The site on this plasmid stabilization protein from Pseudomonadota posed a problem of mixed chemistry. Its strands offered valines and an isoleucine, but among and around them lay arginines and acidic residues, so a binder had to cover nonpolar surface without burying charges unpaired.

Target sequence: MTSVELGRGAIDDLDRITDFLMAHDADNAVERKDELLDALRVLTYAPEIGRRAGTGTRELVVGRAARGYVVRYRYVPRADVAVVISIRHQRESR

Starting antibody Fv: VH: EVQLVESGGGLVQPGGSLKLSCAASGFTFSNNFMNWVRQAPGKGLEWVARISLNLGIIDTYYADSVKDRFTISRDDSKNTAYLQMNNLKTEDTAVYYCARLVWDDGDVLIYWGQGTLVTVSS VL: QTVVTQEPSLTVSPGGTVTLTCGSSTGAVTDDHVVNWVQQKPGQAPRGLIGSGNHKYSGTPARFSGSLLGGKAALTLSGVQPEDEAEYYCLLHLNGRPVFGGGTKLTVL

Backbone model:
């Protein structure tokens, strides 16, 4: 199975997303974070599923419609590693 | 700043057991891999084992030379990784390093501890 | 069973230039191998020098550079100093695990 690694930017993004969820939907924050992490597991068996986004990176949209996330990552075939670079809410400008 | 300190090395007879520790300090939790790498006297570096937290799941991997004899584990409450070594052989004599791999966009960085000596001898 | 091959030893004069190479038994070394270079001085723990894409670790002198050359990874030292006398390992990342080369002993005479 492909290894899925969270880069420094992705870890920071997950912390920011968790903080947002705790502030706005605390009762469900853990469950929603777990759903996001579970959705990333597709990269363990289909690391090339994301659409190409330039310069060797790919993007994958995960999650429910209005609460979806855009995951930017790089797949390194020889190492069989998918490195998650960033995670943003679909409505975030960045 | 990350600091890695190995301990638990020593002299043991063939067939014996030892448990190595790698205490990590100076970093916040990350999904980085903890590895054991060994170096026999006068020889090169040899990867031994890896423990990782891959999207919340603990994965372990071993070199063929140590498979079924060595067990890697971690205790997050102590920020420590372990290597349980059973049925030791003279060819297991080496300095054992713990190493932290940090994967980021397009690269990986490796940070090393100071090592602990294991001598397997009659 | 990939074998990573390095020159066993090389000698260079102070101020000289030397290139260490790192080859793979399965074919050309590429960016996908995520090459790392590690320095180990006598009696010391290894330390990282250069990651892939010539990414220098903190404290790596400017005289060290990494590249891909002729289907191999290459570590070039320009203006070698006596303190560069050490053993140098390359490693490749294959199927989620590191594979080390045999190491090159660099002698500065």

Binder residues are labelled HC (heavy chain) or LC (light chain), and unlabelled residues belong to the target. Numbering is sequential along each chain. All structures, and every judgement of a mutation's effect on binding, were computed rather than measured. Each mutant was made from, and compared with, the working design, meaning the best design up to that point.

## Mutant 1

The variant carrying HC D105E, HC G106Y and LC D32P was predicted to bind about as well as the starting design. In CDR-H3, the longer acid moved its salt bridge from R74 to R72, while the tyrosine lay against R74. In CDR-L1, proline gave up the aspartate's contact with R78. Gains and losses may have cancelled, and nothing was kept.

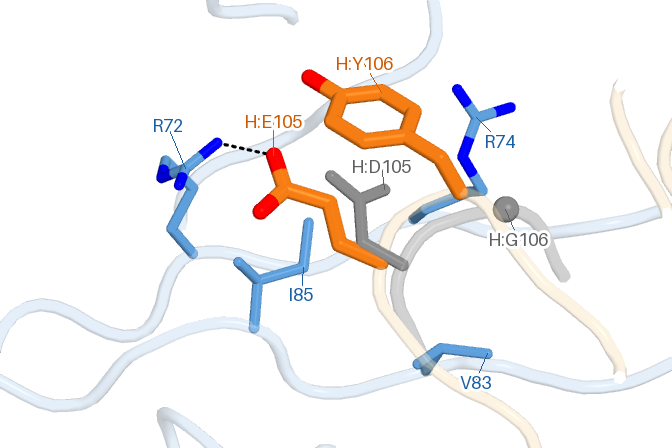
HC D105E and HC G106Y are shown near R72, R74 and I85, with old side chains gray, new ones orange and target residues blue. Dashes in these pictures mark polar contacts in a single prediction; only those that persist from model to model count as bonds in the text.

## Mutant 2

In silico, HC G106D with LC D32F lowered predicted affinity sharply. The glycine had only grazed R74, and the aspartate had rested against R78. The mutant could not be placed reliably on the target, leaving the loss unexplained.

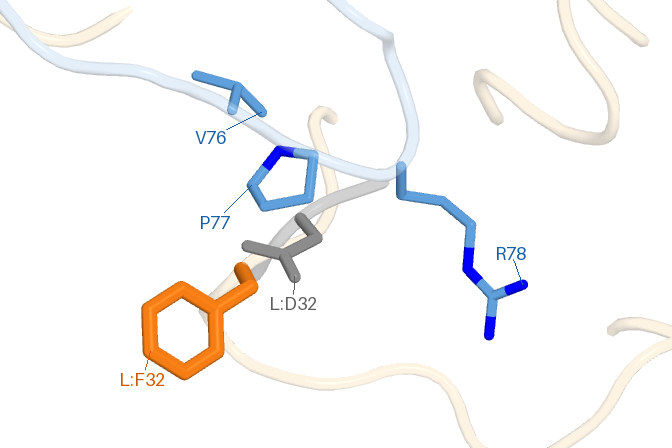
LC D32F is overlaid on the earlier pose beside V76, P77 and R78.

## Mutant 3

By prediction, HC D105K appeared neutral and was not adopted. Reversing the charge removed the salt bridge to R74, but the lysine still touched I85, and a backbone hydrogen bond linked it to R74. The salt bridge therefore seemed dispensable.

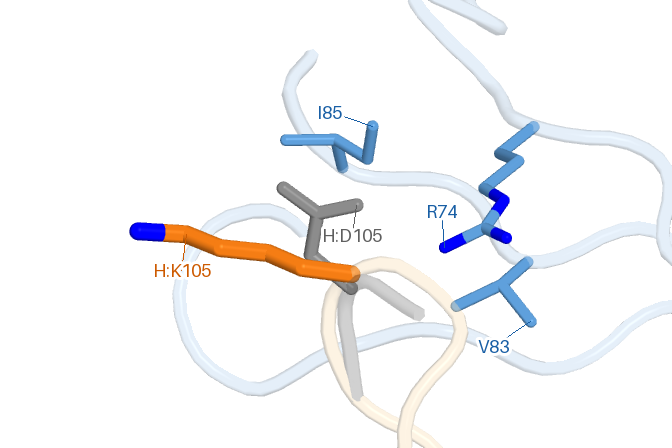
HC D105K is shown with R74, V83 and I85.

## Mutant 4

The LC N95D variant was predicted to be a stronger binder and became the working design. This CDR-L3 residue lost its backbone hydrogen bond to R78, as did LC G96 to A79. Elsewhere, HC N54 gained a hydrogen bond to the T2 backbone, and both it and HC F33 met S3. The local contacts did not explain the gain, which may have reflected better seating of the heavy chain.

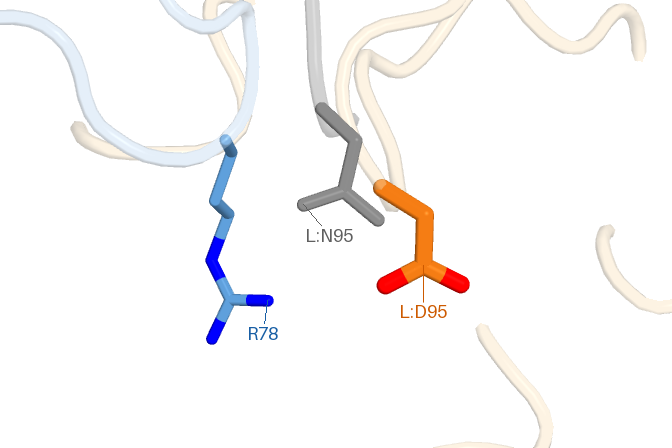
LC N95D is shown beside R78, with the old binder overlaid on the new pose.

## Mutant 5

Together, HC N31G, HC L55Q and LC D32W greatly lowered computed affinity. HC N31 had been marginal and LC D32 had touched R78, whereas HC L55, in CDR-H2, had nestled against V4, L40 and R41. A polar amide might suit that largely nonpolar patch poorly, but with three mutations and no dependable structure, the cause remained open.

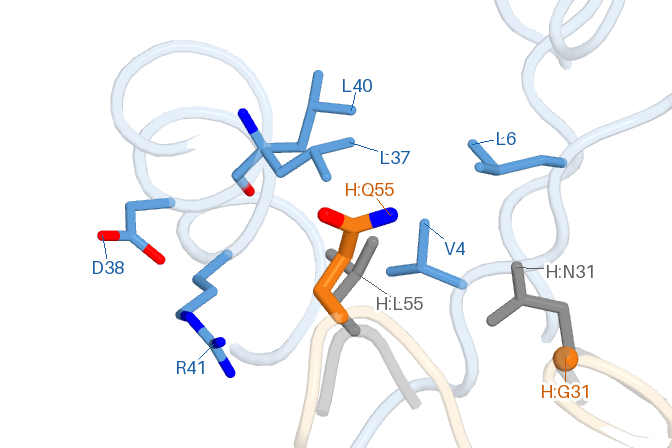
HC L55Q and HC N31G are overlaid on the earlier pose near V4, L6, L40 and R41.

## Mutant 6

In the calculations, HC F33H with HC D104R appeared to compromise binding severely. The CDR-H1 phenylalanine had covered S3 and E5, and the CDR-H3 aspartate had lain loosely by G7, R8 and V83. No trustworthy complex emerged, so repulsion from R8 and weaker packing by the more polar ring were only possibilities.

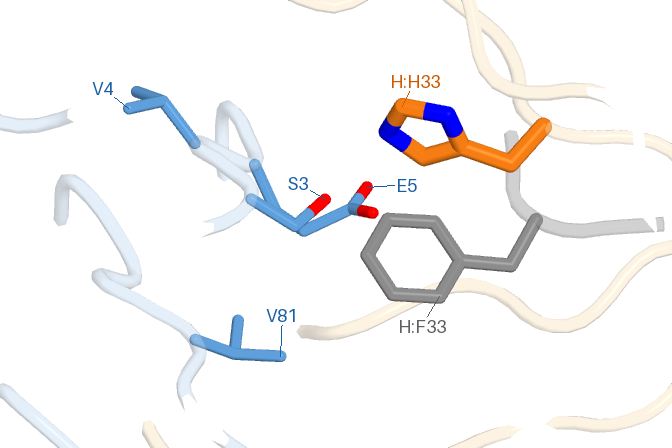
HC F33H is shown with S3, E5 and V81.

## Mutant 7

The variant with HC F33Y, HC R50V and HC W103D was predicted to be a far weaker binder. HC W103 had spanned E5, V76, A79, V81 and V83 from CDR-H3, and aspartate would strip that cover while bringing a like charge toward E5. However, the mutant's placement was uncertain, and the other two mutations, both near S3, could have contributed.

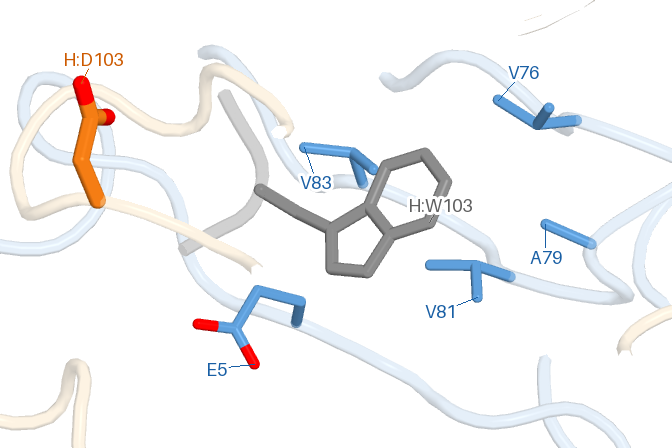
HC W103D is overlaid on the earlier pose among E5, V76, A79, V81 and V83.

## Mutant 8

In silico, HC N31K with HC N54V cut expected affinity steeply. HC N31 had merely brushed E5 and L6, but HC N54, in CDR-H2, had hydrogen-bonded to the backbone of T2 and V4. A valine side chain cannot make such bonds, a plausible cause, although no reliable structure was available to check it.

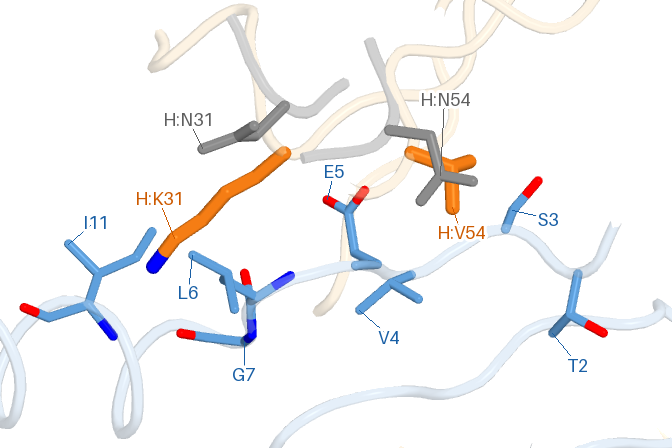
HC N54V and HC N31K are overlaid on the earlier pose along T2 to G7.

## Mutant 9

As modelled, HC N54M with LC G96L appeared to impair binding greatly, and no credible complex was obtained. Methionine, like valine, lacked the amide that had engaged T2 and V4. Leucine might also have strained CDR-L3, where the glycine had bonded to the R78 backbone. The two effects could not be separated.

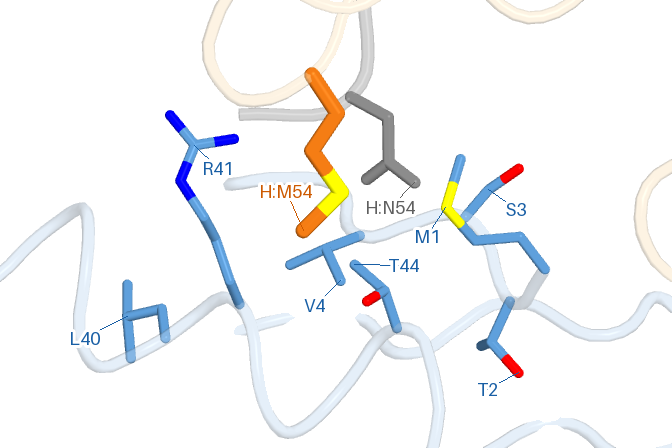
HC N54M is overlaid on the earlier pose near T2, S3 and V4.

## Mutant 10

The variant combining HC V102E, LC L94V and LC G96K was predicted to bind more strongly, and all three mutations were carried forward. LC K96 kept the backbone bond to R78 and added packing and a salt bridge with D80. HC E102, like the valine before it, made no steady contact, and LC V94 remained marginal at R78. The new charge pair was the likeliest contributor, although it was not tested alone.

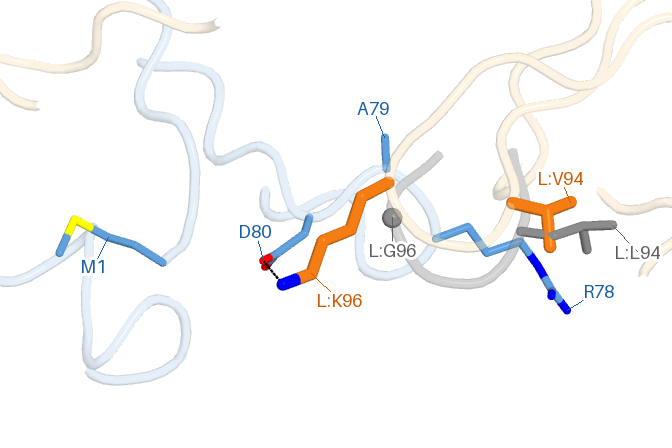
LC G96K and LC L94V are shown with M1, R78, A79 and D80.

## Mutant 11

In silico, HC F33W with LC H93I raised predicted affinity, and both joined the working design. The phenylalanine had by then lost steady contact, whereas the larger indole, which carries a hydrogen-bond donor, lay against E5 and V81 and bonded to E5. Isoleucine kept the histidine's contact with A79, offering a nonpolar partner for its methyl group. CDR-L1 also gained contacts from V76 to R78, while HC W103 released V76 and A79. Either mutation, or both, could have been responsible.

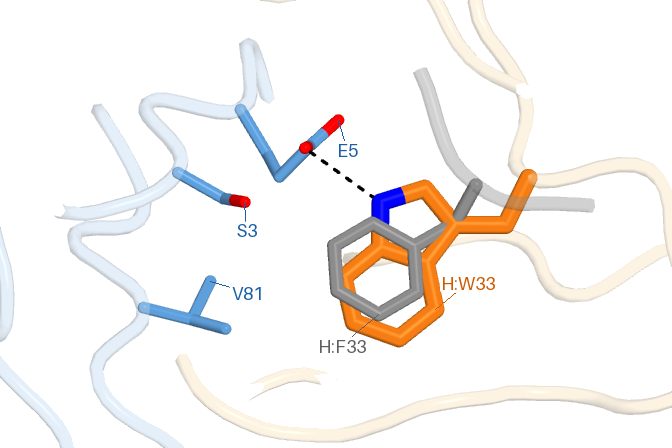
HC F33W is shown with S3, E5 and V81.

## Mutant 12

By prediction, HC I57K, LC D95N and LC K96R together appeared neutral and were not kept. Arginine preserved the D80 salt bridge and made more contact with M1 and T2, and asparagine removed a like charge near D80. However, HC K57 brought a positive charge close to R41, which isoleucine had scarcely reached, perhaps offsetting those benefits.

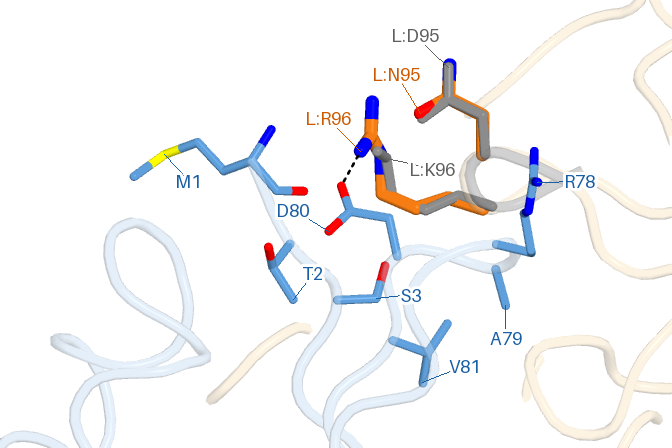
LC K96R and LC D95N are shown near M1 to S3 and R78 to V81.

## Mutant 13

The HC L55V variant was essentially no different from the working design in predicted binding. Valine no longer reached L40 but retained V4, R41 and the backbone hydrogen bond to R41. A smaller aliphatic group evidently sufficed, although leucine stayed.

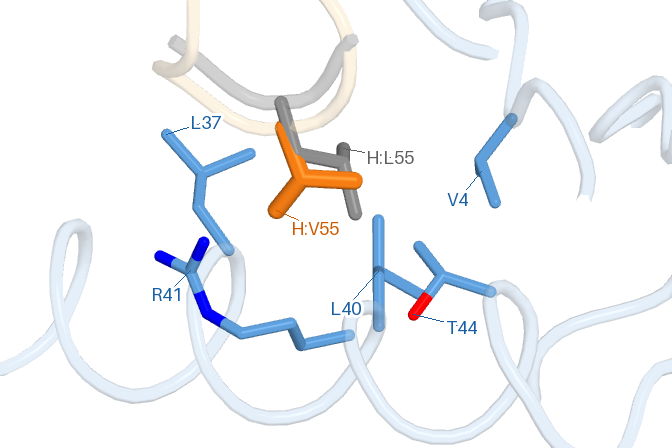
HC L55V is shown with V4, L40 and R41.

## Mutant 14

In silico, HC L55E lowered expected affinity. Glutamate still touched V4, L40 and R41, but lost the backbone hydrogen bond and formed no salt bridge with R41. Given the tolerance of valine, this suggested a cost for placing a carboxylate against nonpolar surface, even beside an arginine.

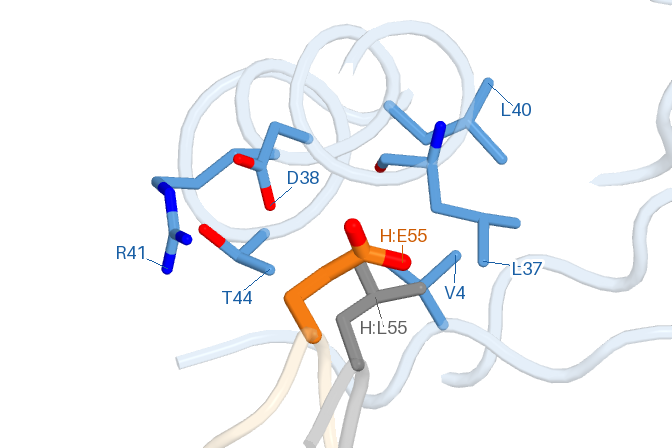
HC L55E is shown with V4, D38, L40 and R41.

## Mutant 15

In the calculations, LC I93D appeared to compromise binding severely. Isoleucine had sat against A79, whereas aspartate only skimmed R78 and A79, and LC V34 lost V76. Since histidine had also packed here, the position probably needed uncharged bulk, which a short, strongly hydrated acid could not supply.

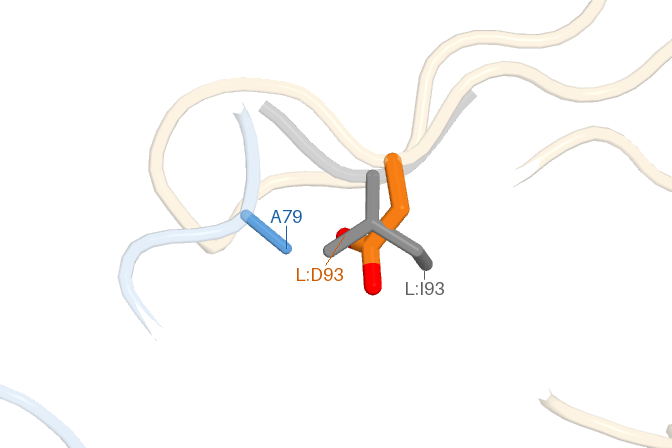
LC I93D is shown beside A79.

## Mutant 16

The LC H33Y variant was predicted to bind much like the working design and was not adopted. Both rings lay against R78, suggesting that either suited this CDR-L1 position. A new backbone hydrogen bond between HC D105 and R74 brought no evident advantage.

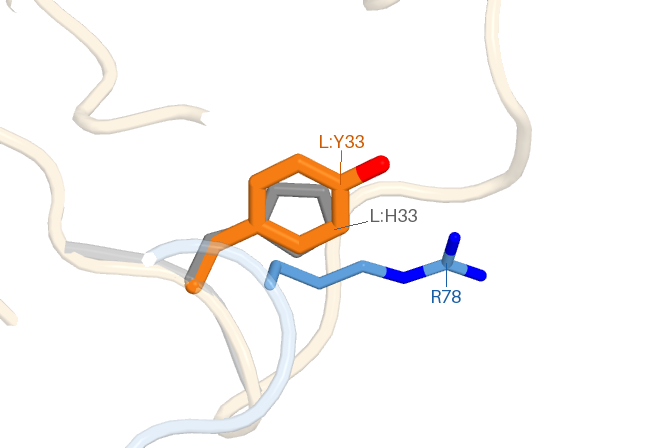
LC H33Y is shown beside R78.

## Mutant 17

Together, HC L55E, HC D59H and LC I93Y greatly lowered computed affinity. Tyrosine maintained the A79 contact, and histidine met M1 where aspartate had grazed S3. However, HC E55 lost all the leucine's contacts, and HC N54 lost its bond to V4, suggesting a displaced CDR-H2. The loss exceeded that from HC L55E alone, so at least one other mutation probably contributed.

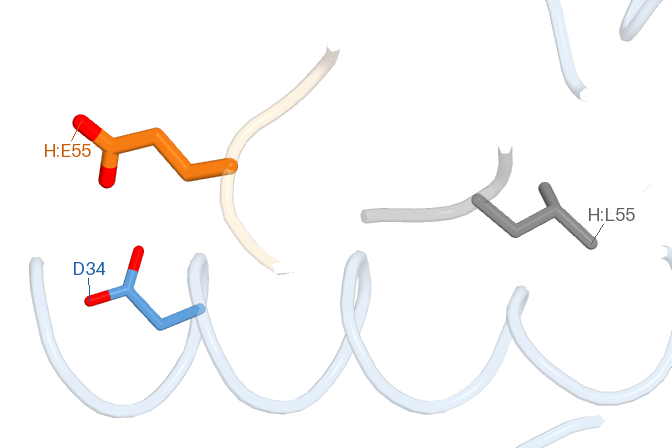
HC L55E is shown with the target's D34, with the old binder overlaid on the new pose.

## Mutant 18

As modelled, HC R50E, HC D104N and HC G106E together appeared to weaken binding greatly. All three positions had touched the target only lightly, and neither glutamate found a partner. HC N54, though unchanged, lost its hold on T2, S3 and V4, so the damage may have been indirect.

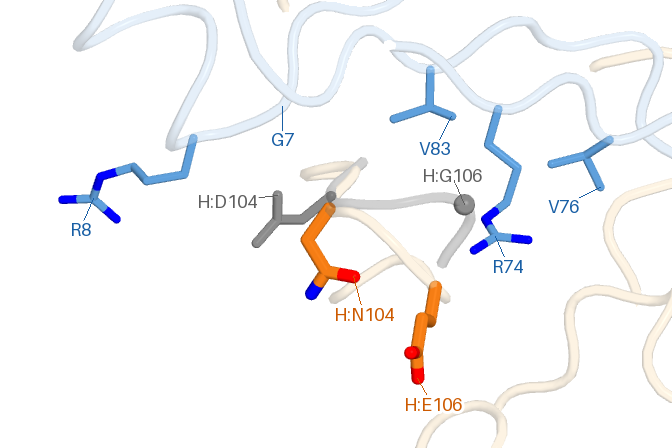
HC D104N and HC G106E are shown with R8, R74, V76 and V83.

## The resulting design

The best design was mutant 11, which carried HC F33W, HC V102E, LC H93I, LC L94V, LC N95D and LC G96K. It was predicted to bind far better than the start, and its interface was modelled with moderate confidence. In that model HC E102 formed a salt bridge with R8, not seen when the mutation was introduced.

Final sequence: VH: EVQLVESGGGLVQPGGSLKLSCAASGFTFSNNWMNWVRQAPGKGLEWVARISLNLGIIDTYYADSVKDRFTISRDDSKNTAYLQMNNLKTEDTAVYYCARLEWDDGDVLIYWGQGTLVTVSS VL: QTVVTQEPSLTVSPGGTVTLTCGSSTGAVTDDHVVNWVQQKPGQAPRGLIGSGNHKYSGTPARFSGSLLGGKAALTLSGVQPEDEAEYYCLLIVDKRPVFGGGTKLTVL

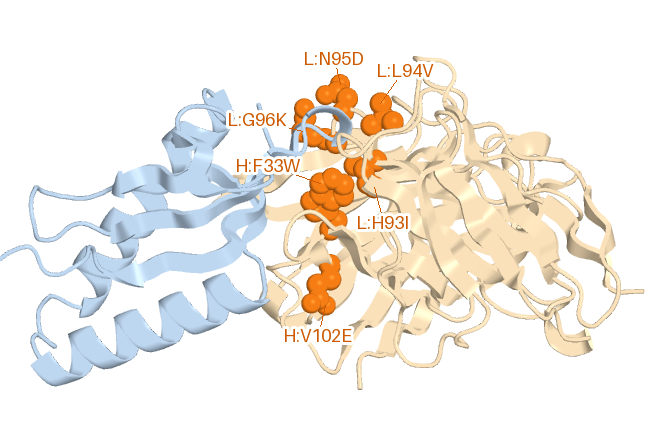
The whole final complex is shown with the target pale blue, the binder pale orange and side chains differing from the start as orange spheres.

On the heavy chain, the predictions favored large aromatics at HC 33 and HC 103 over E5, V81 and V83, an amide at HC 54 for the T2 and V4 backbone, and an aliphatic residue at HC 55 against V4 and R41. On the light chain, they favored a nonpolar residue at LC 93 against A79, lysine or arginine at LC 96 for D80, and backbone hydrogen bonds to R78 and A79. Aspartate was favored at LC 95, although asparagine later served in combination. The preferences at HC 33, HC 54, HC 103 and LC 96 rested on combined mutations and were less certain.

HC 105 accepted either charge, and LC 33 either ring tested. The predictions argued most directly against acids at HC 55 and LC 93, and more tentatively against acids at HC 103 and HC 106 or removal of the HC N54 amide.